Q: What is the target, and where does the binder sit?

A: It is a Bacillaceae protein annotated as coproporphyrinogen III oxidase, possibly just one domain. An 89-residue helical minibinder covers a site made of helices, strands and loops. All structures and binding effects here are computed, not measured.

Q: The target sequence is MALEHEFYLVRDILQMDGIMHIKEKTILILDSVIIDDDLILYISDSLKWLPSKLVNFQGMSDYTGIAYYGITLFDQQSAPLLYRIFCGWRDLFLNAPSKLELTGSYIFPDEMDDMGEYEKLVFKKEDVLRQFEKMITLAEYLANGNCYIYHIGI

The starting binder, our first parent, is GESPEEAYARIASEYAEEIKAMKGMSDEEKDEVMEKAFPGLSKAQRAYMARVLMAILQHPSKVSKMDEQESAQITVIMEGAAKAYAESQ

What does the swap D67→L do?

A: The binder's loop residue D67 touches and hydrogen-bonds to target Y63. The swap is predicted to be very damaging. Leucine makes no lasting contact, and binder Y48 loses target M16, G70 and I71. The polar link probably helps seat the binder.

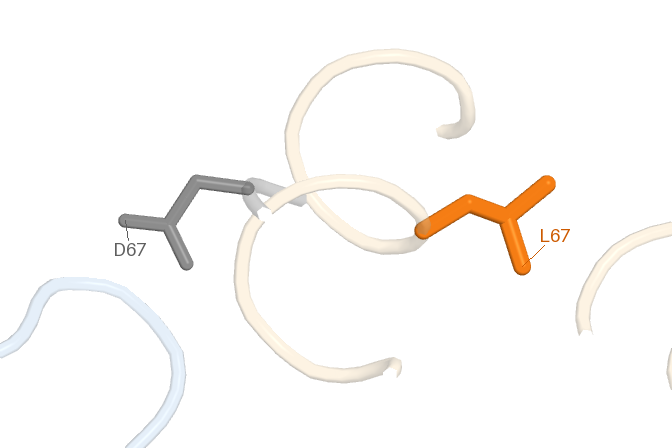
D67→L, with the old binder overlaid on the new pose and no target residue near enough to draw; close-ups show old side chains gray, new ones orange and target residues blue. Dashes in these pictures mark polar contacts in a single prediction; the description keeps to bonds found in a majority of the models.

Q: What about Q45→S, I56→F and Q73→K together?

A: In the parent, these meet target F57, Y69 and N56, respectively. This mutant is expected to hurt badly. The short serine only grazes F57, phenylalanine keeps Y69, and lysine reaches L54 as well as N56. Poorer cover of F57 may matter, but no swap is isolated.

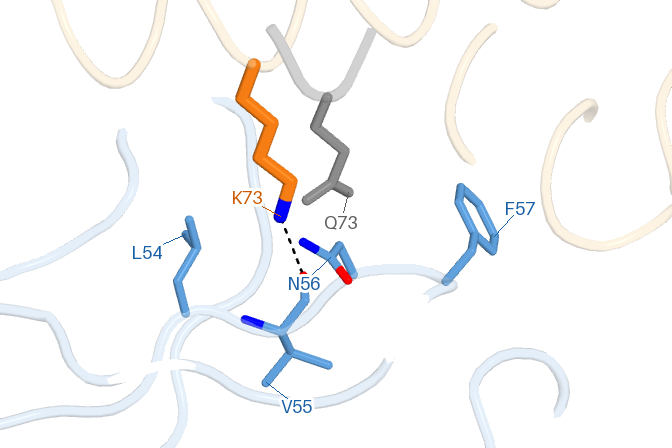
Q73→K beside target L54, V55, N56 and F57.

Q: And Q58→E?

A: Binder Q58, in helix 4, has no stable target contact. The swap is predicted to be tolerated, and the parent stays. Glutamate also remains clear of the target, which likely explains the indifference.

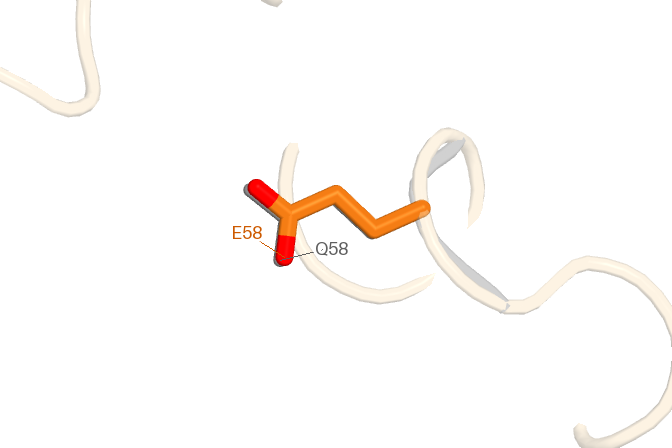
Q58→E, with no target residue near enough to draw.

Q: How does V63→F fare?

A: Binder V63, in helix 5, hydrogen-bonds through its backbone to target Y69. No real change is expected, so the swap is not kept. The bond survives, plausibly because it needs no particular side chain, and binder Q73 gains one to the backbone of target V55.

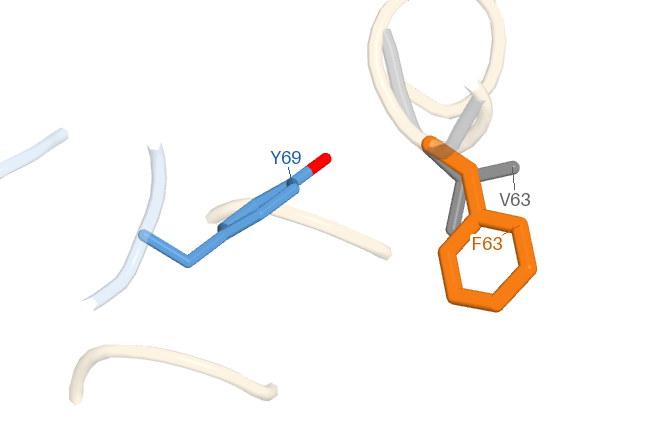
V63→F beside target Y69.

Q: What happens with Q45→I, Y48→L and E70→I?

A: Binder Q45 touches target F57, and Y48 lies among target M16, M20, F57, G70 and I71. Binder E70, in helix 6, rests on target A67 and hydrogen-bonds to the backbone of Y68, Y69 and G70. The combination is predicted to be severely damaging, and no reliable binding arrangement emerges. Losing both a broad ring and a backbone-binding carboxylate could explain that.

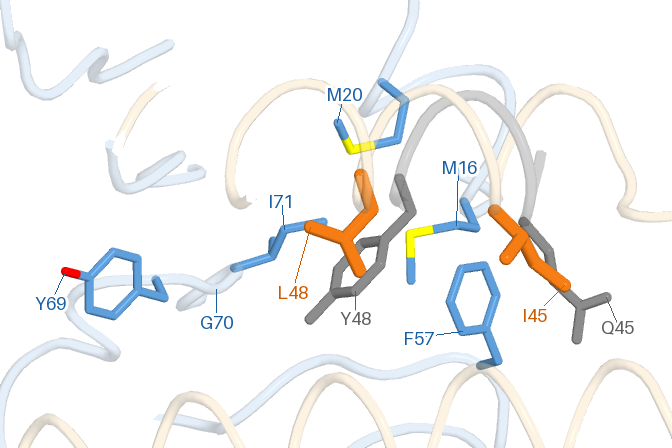
Y48→L and Q45→I with target M16, M20, F57, Y69, G70 and I71.

Q: And Y48→L with A44→Y and K62→R?

A: Near Y48 in helix 4, binder A44 fits against target M16, D17 and F57. Binder K62 touches target L3 and Y68, forms a salt bridge with D37 and bonds through its backbone to Y69. These swaps are expected to hurt greatly. Again the binder cannot be placed with confidence. Y48→L is common to both cases, though a tyrosine crowding alanine's space could also be responsible.

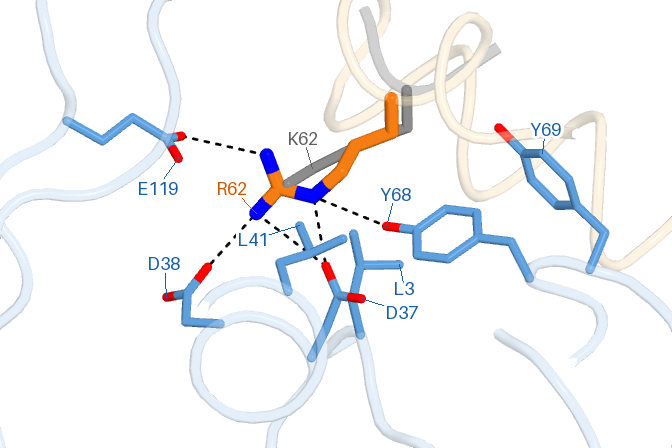
K62→R with target L3, D37, D38, L41, Y68, Y69 and E119.

Q: What of Y48→Q, D67→N and Q73→D?

A: In the parent, Y48 covers the patch around target M16 and F57, D67 holds target Y63, and Q73 touches target N56. This mutant is predicted to be highly damaging. Glutamine retains only M20, although asparagine still hydrogen-bonds to Y63 and aspartate now bonds to N56. Binder A55 and I56 also leave target Y69. The missing ring is a likely cause, but blame cannot be divided.

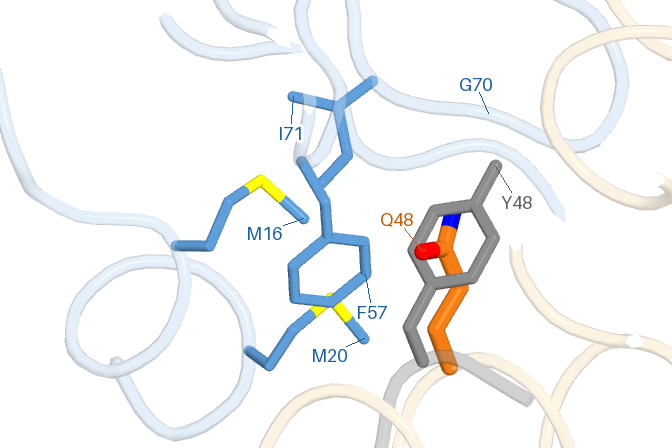
Y48→Q with target M16, M20, F57, G70 and I71.

Q: How about A44→T, A55→S and H59→L?

A: Binder A44 adjoins target M16, D17 and F57, A55 meets target Y69 and I154, and H59 touches target L3. Together the swaps are expected to hurt considerably. Yet threonine adds M20 and a hydrogen bond to D17, serine bonds to the I154 backbone, and leucine keeps L3. Binder Y48 loses target G70, but the contacts do not really explain the result.

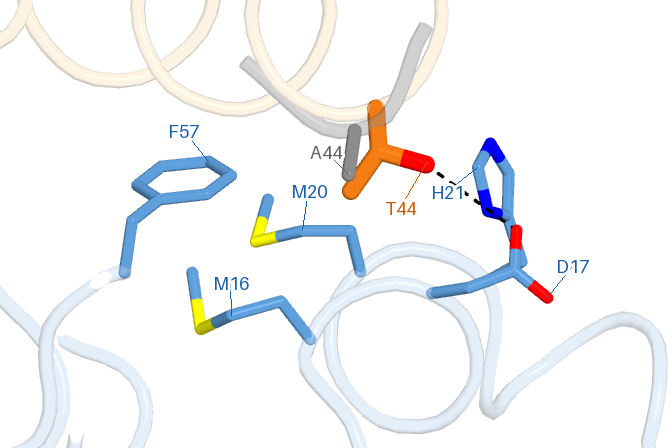
A44→T with target M16, D17, M20, H21 and F57.

Q: And V52→Q, K65→R and Q69→G?

A: Binder V52 lies against target Y69, K65 against target L41 and Y68, and Q69 against target L54 and Y63. The prediction is that this mutant is damaging. Glutamine gains a hydrogen bond to the Y69 backbone and arginine one to S105, but glycine touches nothing steadily, and binder Y48 loses target M16, G70 and I71. Lost packing, or glycine loosening helix 6, may outweigh the new bonds.

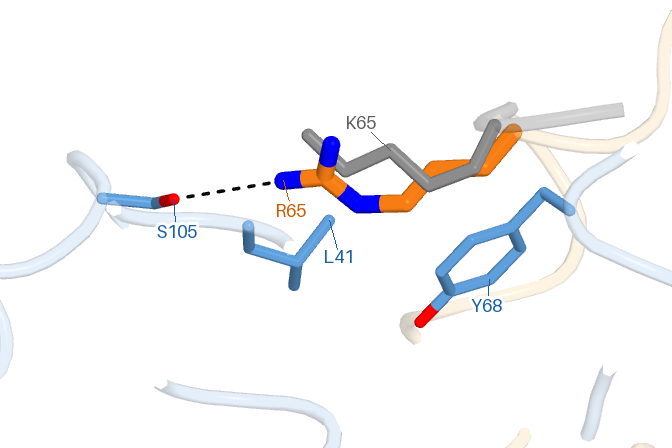
K65→R with target L41, Y68 and S105.

Q: What does E70→H do alone?

A: Binder E70 hydrogen-bonds along the backbone of the target's Y68–G70 loop. Replacing it is predicted to be strongly damaging. Histidine touches target A67, Y68 and Y69, but bonds only to the Y69 backbone. A carboxylate can accept hydrogen bonds from several backbone NH groups at once, which histidine probably cannot match.

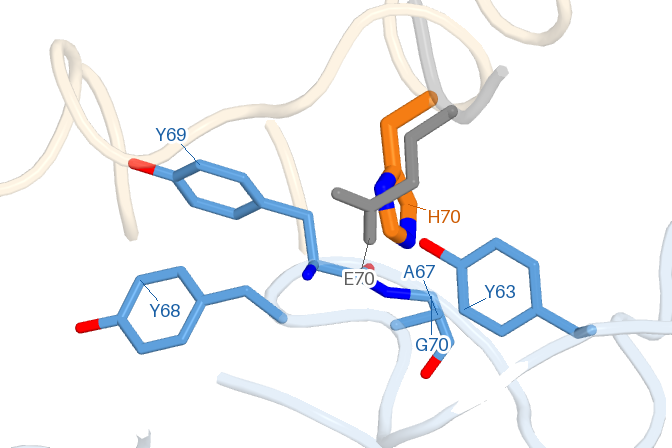
E70→H with target Y63, A67, Y68, Y69 and G70.

Q: What about D27→P, K43→E and Q58→E?

A: Binder D27, in helix 3, sits near the like-charged target E24. Binder K43 touches target H21, and Q58 makes no lasting contact. This mutant is predicted to be advantageous and becomes the parent. Proline stays off the target, E43 hydrogen-bonds to H21, and binder Q73 bonds to the target V55 backbone. Relieved repulsion and the new bonds may each contribute, while Q58→E alone looked neutral.

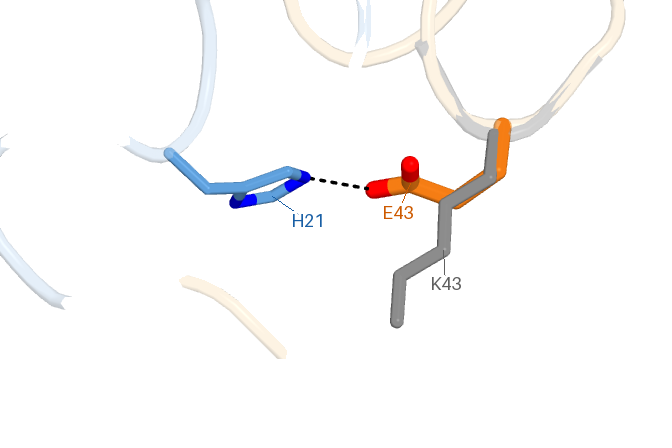
K43→E beside target H21.

Q: On that parent, what does E70→R do?

A: Binder E70 still grips the backbone of the target's Y68–G70 loop. The swap is expected to hurt a great deal. The binder shifts, arginine touches only target Y68, and binder K62 loses target Y68 and Y69. Arginine donates hydrogen bonds where this loop seems to want an acceptor.

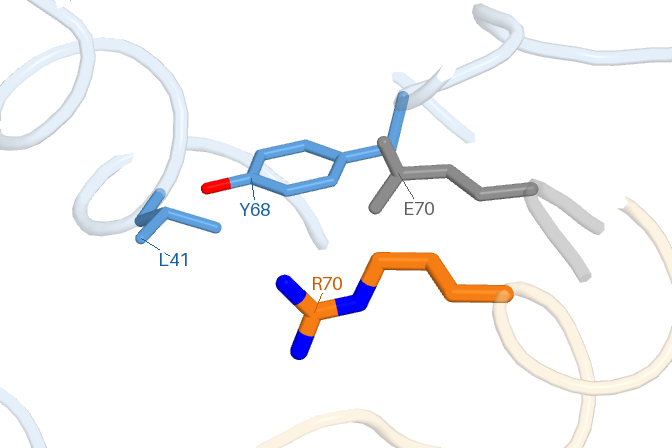
E70→R near target L41 and Y68, with the old binder overlaid on the new pose.

Q: And Q73→D by itself?

A: Binder Q73, in helix 6, touches target N56 and bonds to the V55 backbone. This swap is expected to help, and it is carried forward. Aspartate hydrogen-bonds to N56. Binder Y48 also reaches N56, M49 reaches target F57, and Q45 bonds to the F57 backbone, while E43 leaves target H21 and A44 leaves F57. The shorter side chain may let the binder settle against this loop, a benefit presumably masked earlier by Y48→Q and D67→N.

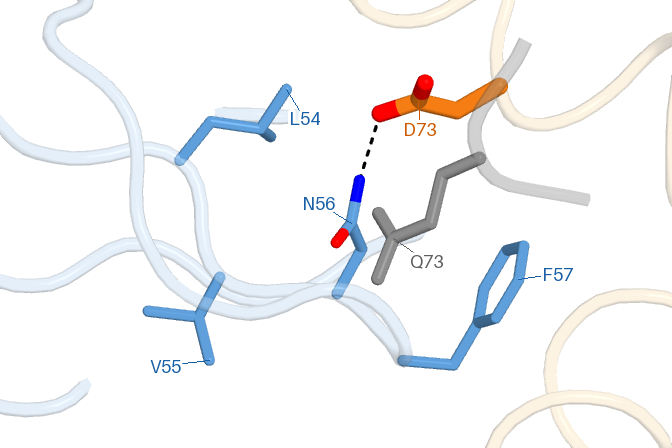
Q73→D with target L54, V55, N56 and F57.

Q: What does V63→F do in this parent?

A: Binder V63 now rests against target Y69 as well as bonding to it. Here the swap is predicted to be very damaging. Phenylalanine keeps only the backbone bond, and the new contacts of binder Q45, Y48 and M49 with target N56 and F57 disappear. The ring that was tolerated earlier may not fit this adjusted seating.

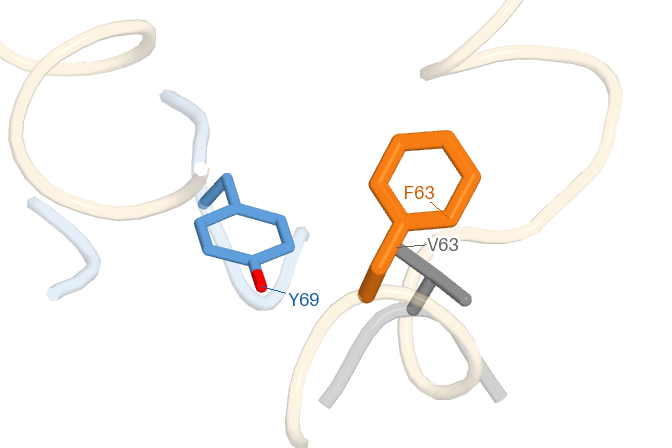
V63→F beside target Y69.

Q: And D67→F?

A: Binder D67 still touches and hydrogen-bonds to target Y63. The swap is expected to hurt severely. The binder moves, phenylalanine merely brushes target Y69, and binder Y48 loses target M16 and N56. As with leucine, a hydrophobic side chain seems unable to replace the polar anchor.

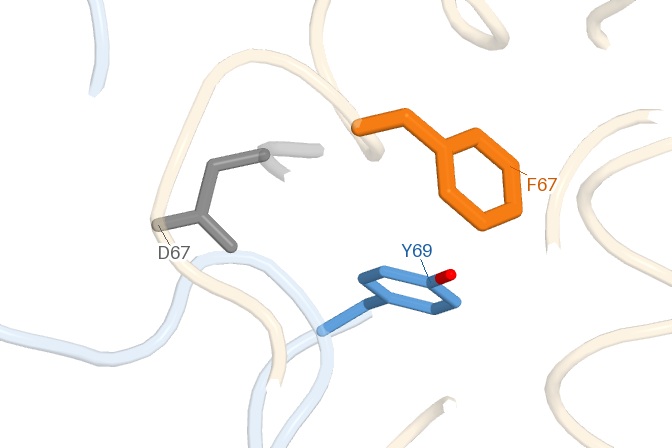
D67→F near target Y69, with the old binder overlaid on the new pose.

Q: Which design comes out best?

A: The one carrying D27→P, K43→E, Q58→E and Q73→D. It is predicted to be far better than the start, with a confidently modelled interface.

Its sequence is GESPEEAYARIASEYAEEIKAMKGMSPEEKDEVMEKAFPGLSEAQRAYMARVLMAILEHPSKVSKMDEQESADITVIMEGAAKAYAESQ

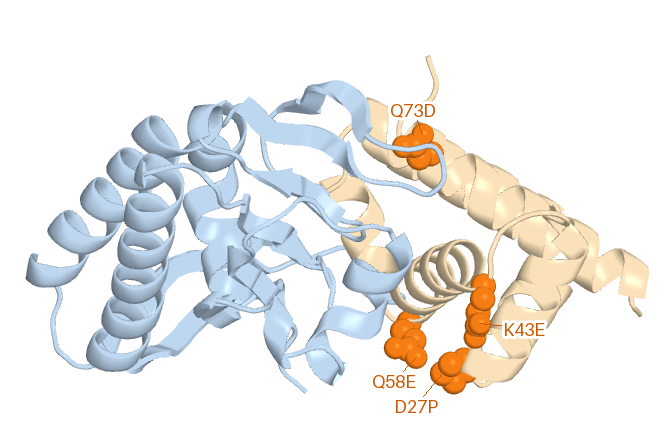
The final complex, with the target pale blue, the binder pale orange and side chains that differ from the start as orange spheres.

Q: What does this target want from a binder?

A: The predictions favor a carboxylate at binder position 70 for the backbone of the target's Y68–G70 loop, and aspartates at 67 and 73 to hydrogen-bond with target Y63 and N56. They appear to favor tyrosine at 48 across target M16, M20 and F57, though it is never changed alone. Binder A55, I56 and a compact V63 surround target Y69, while K62 pairs with target D37.

They disfavor leucine or phenylalanine at binder 67, histidine or arginine at 70, and bulk at 63 once it rests on target Y69. Avoiding an acid near target E24 may also help. Extra hydrogen bonds do not guarantee better predicted binding, and a swap tolerated in one parent can hurt in another.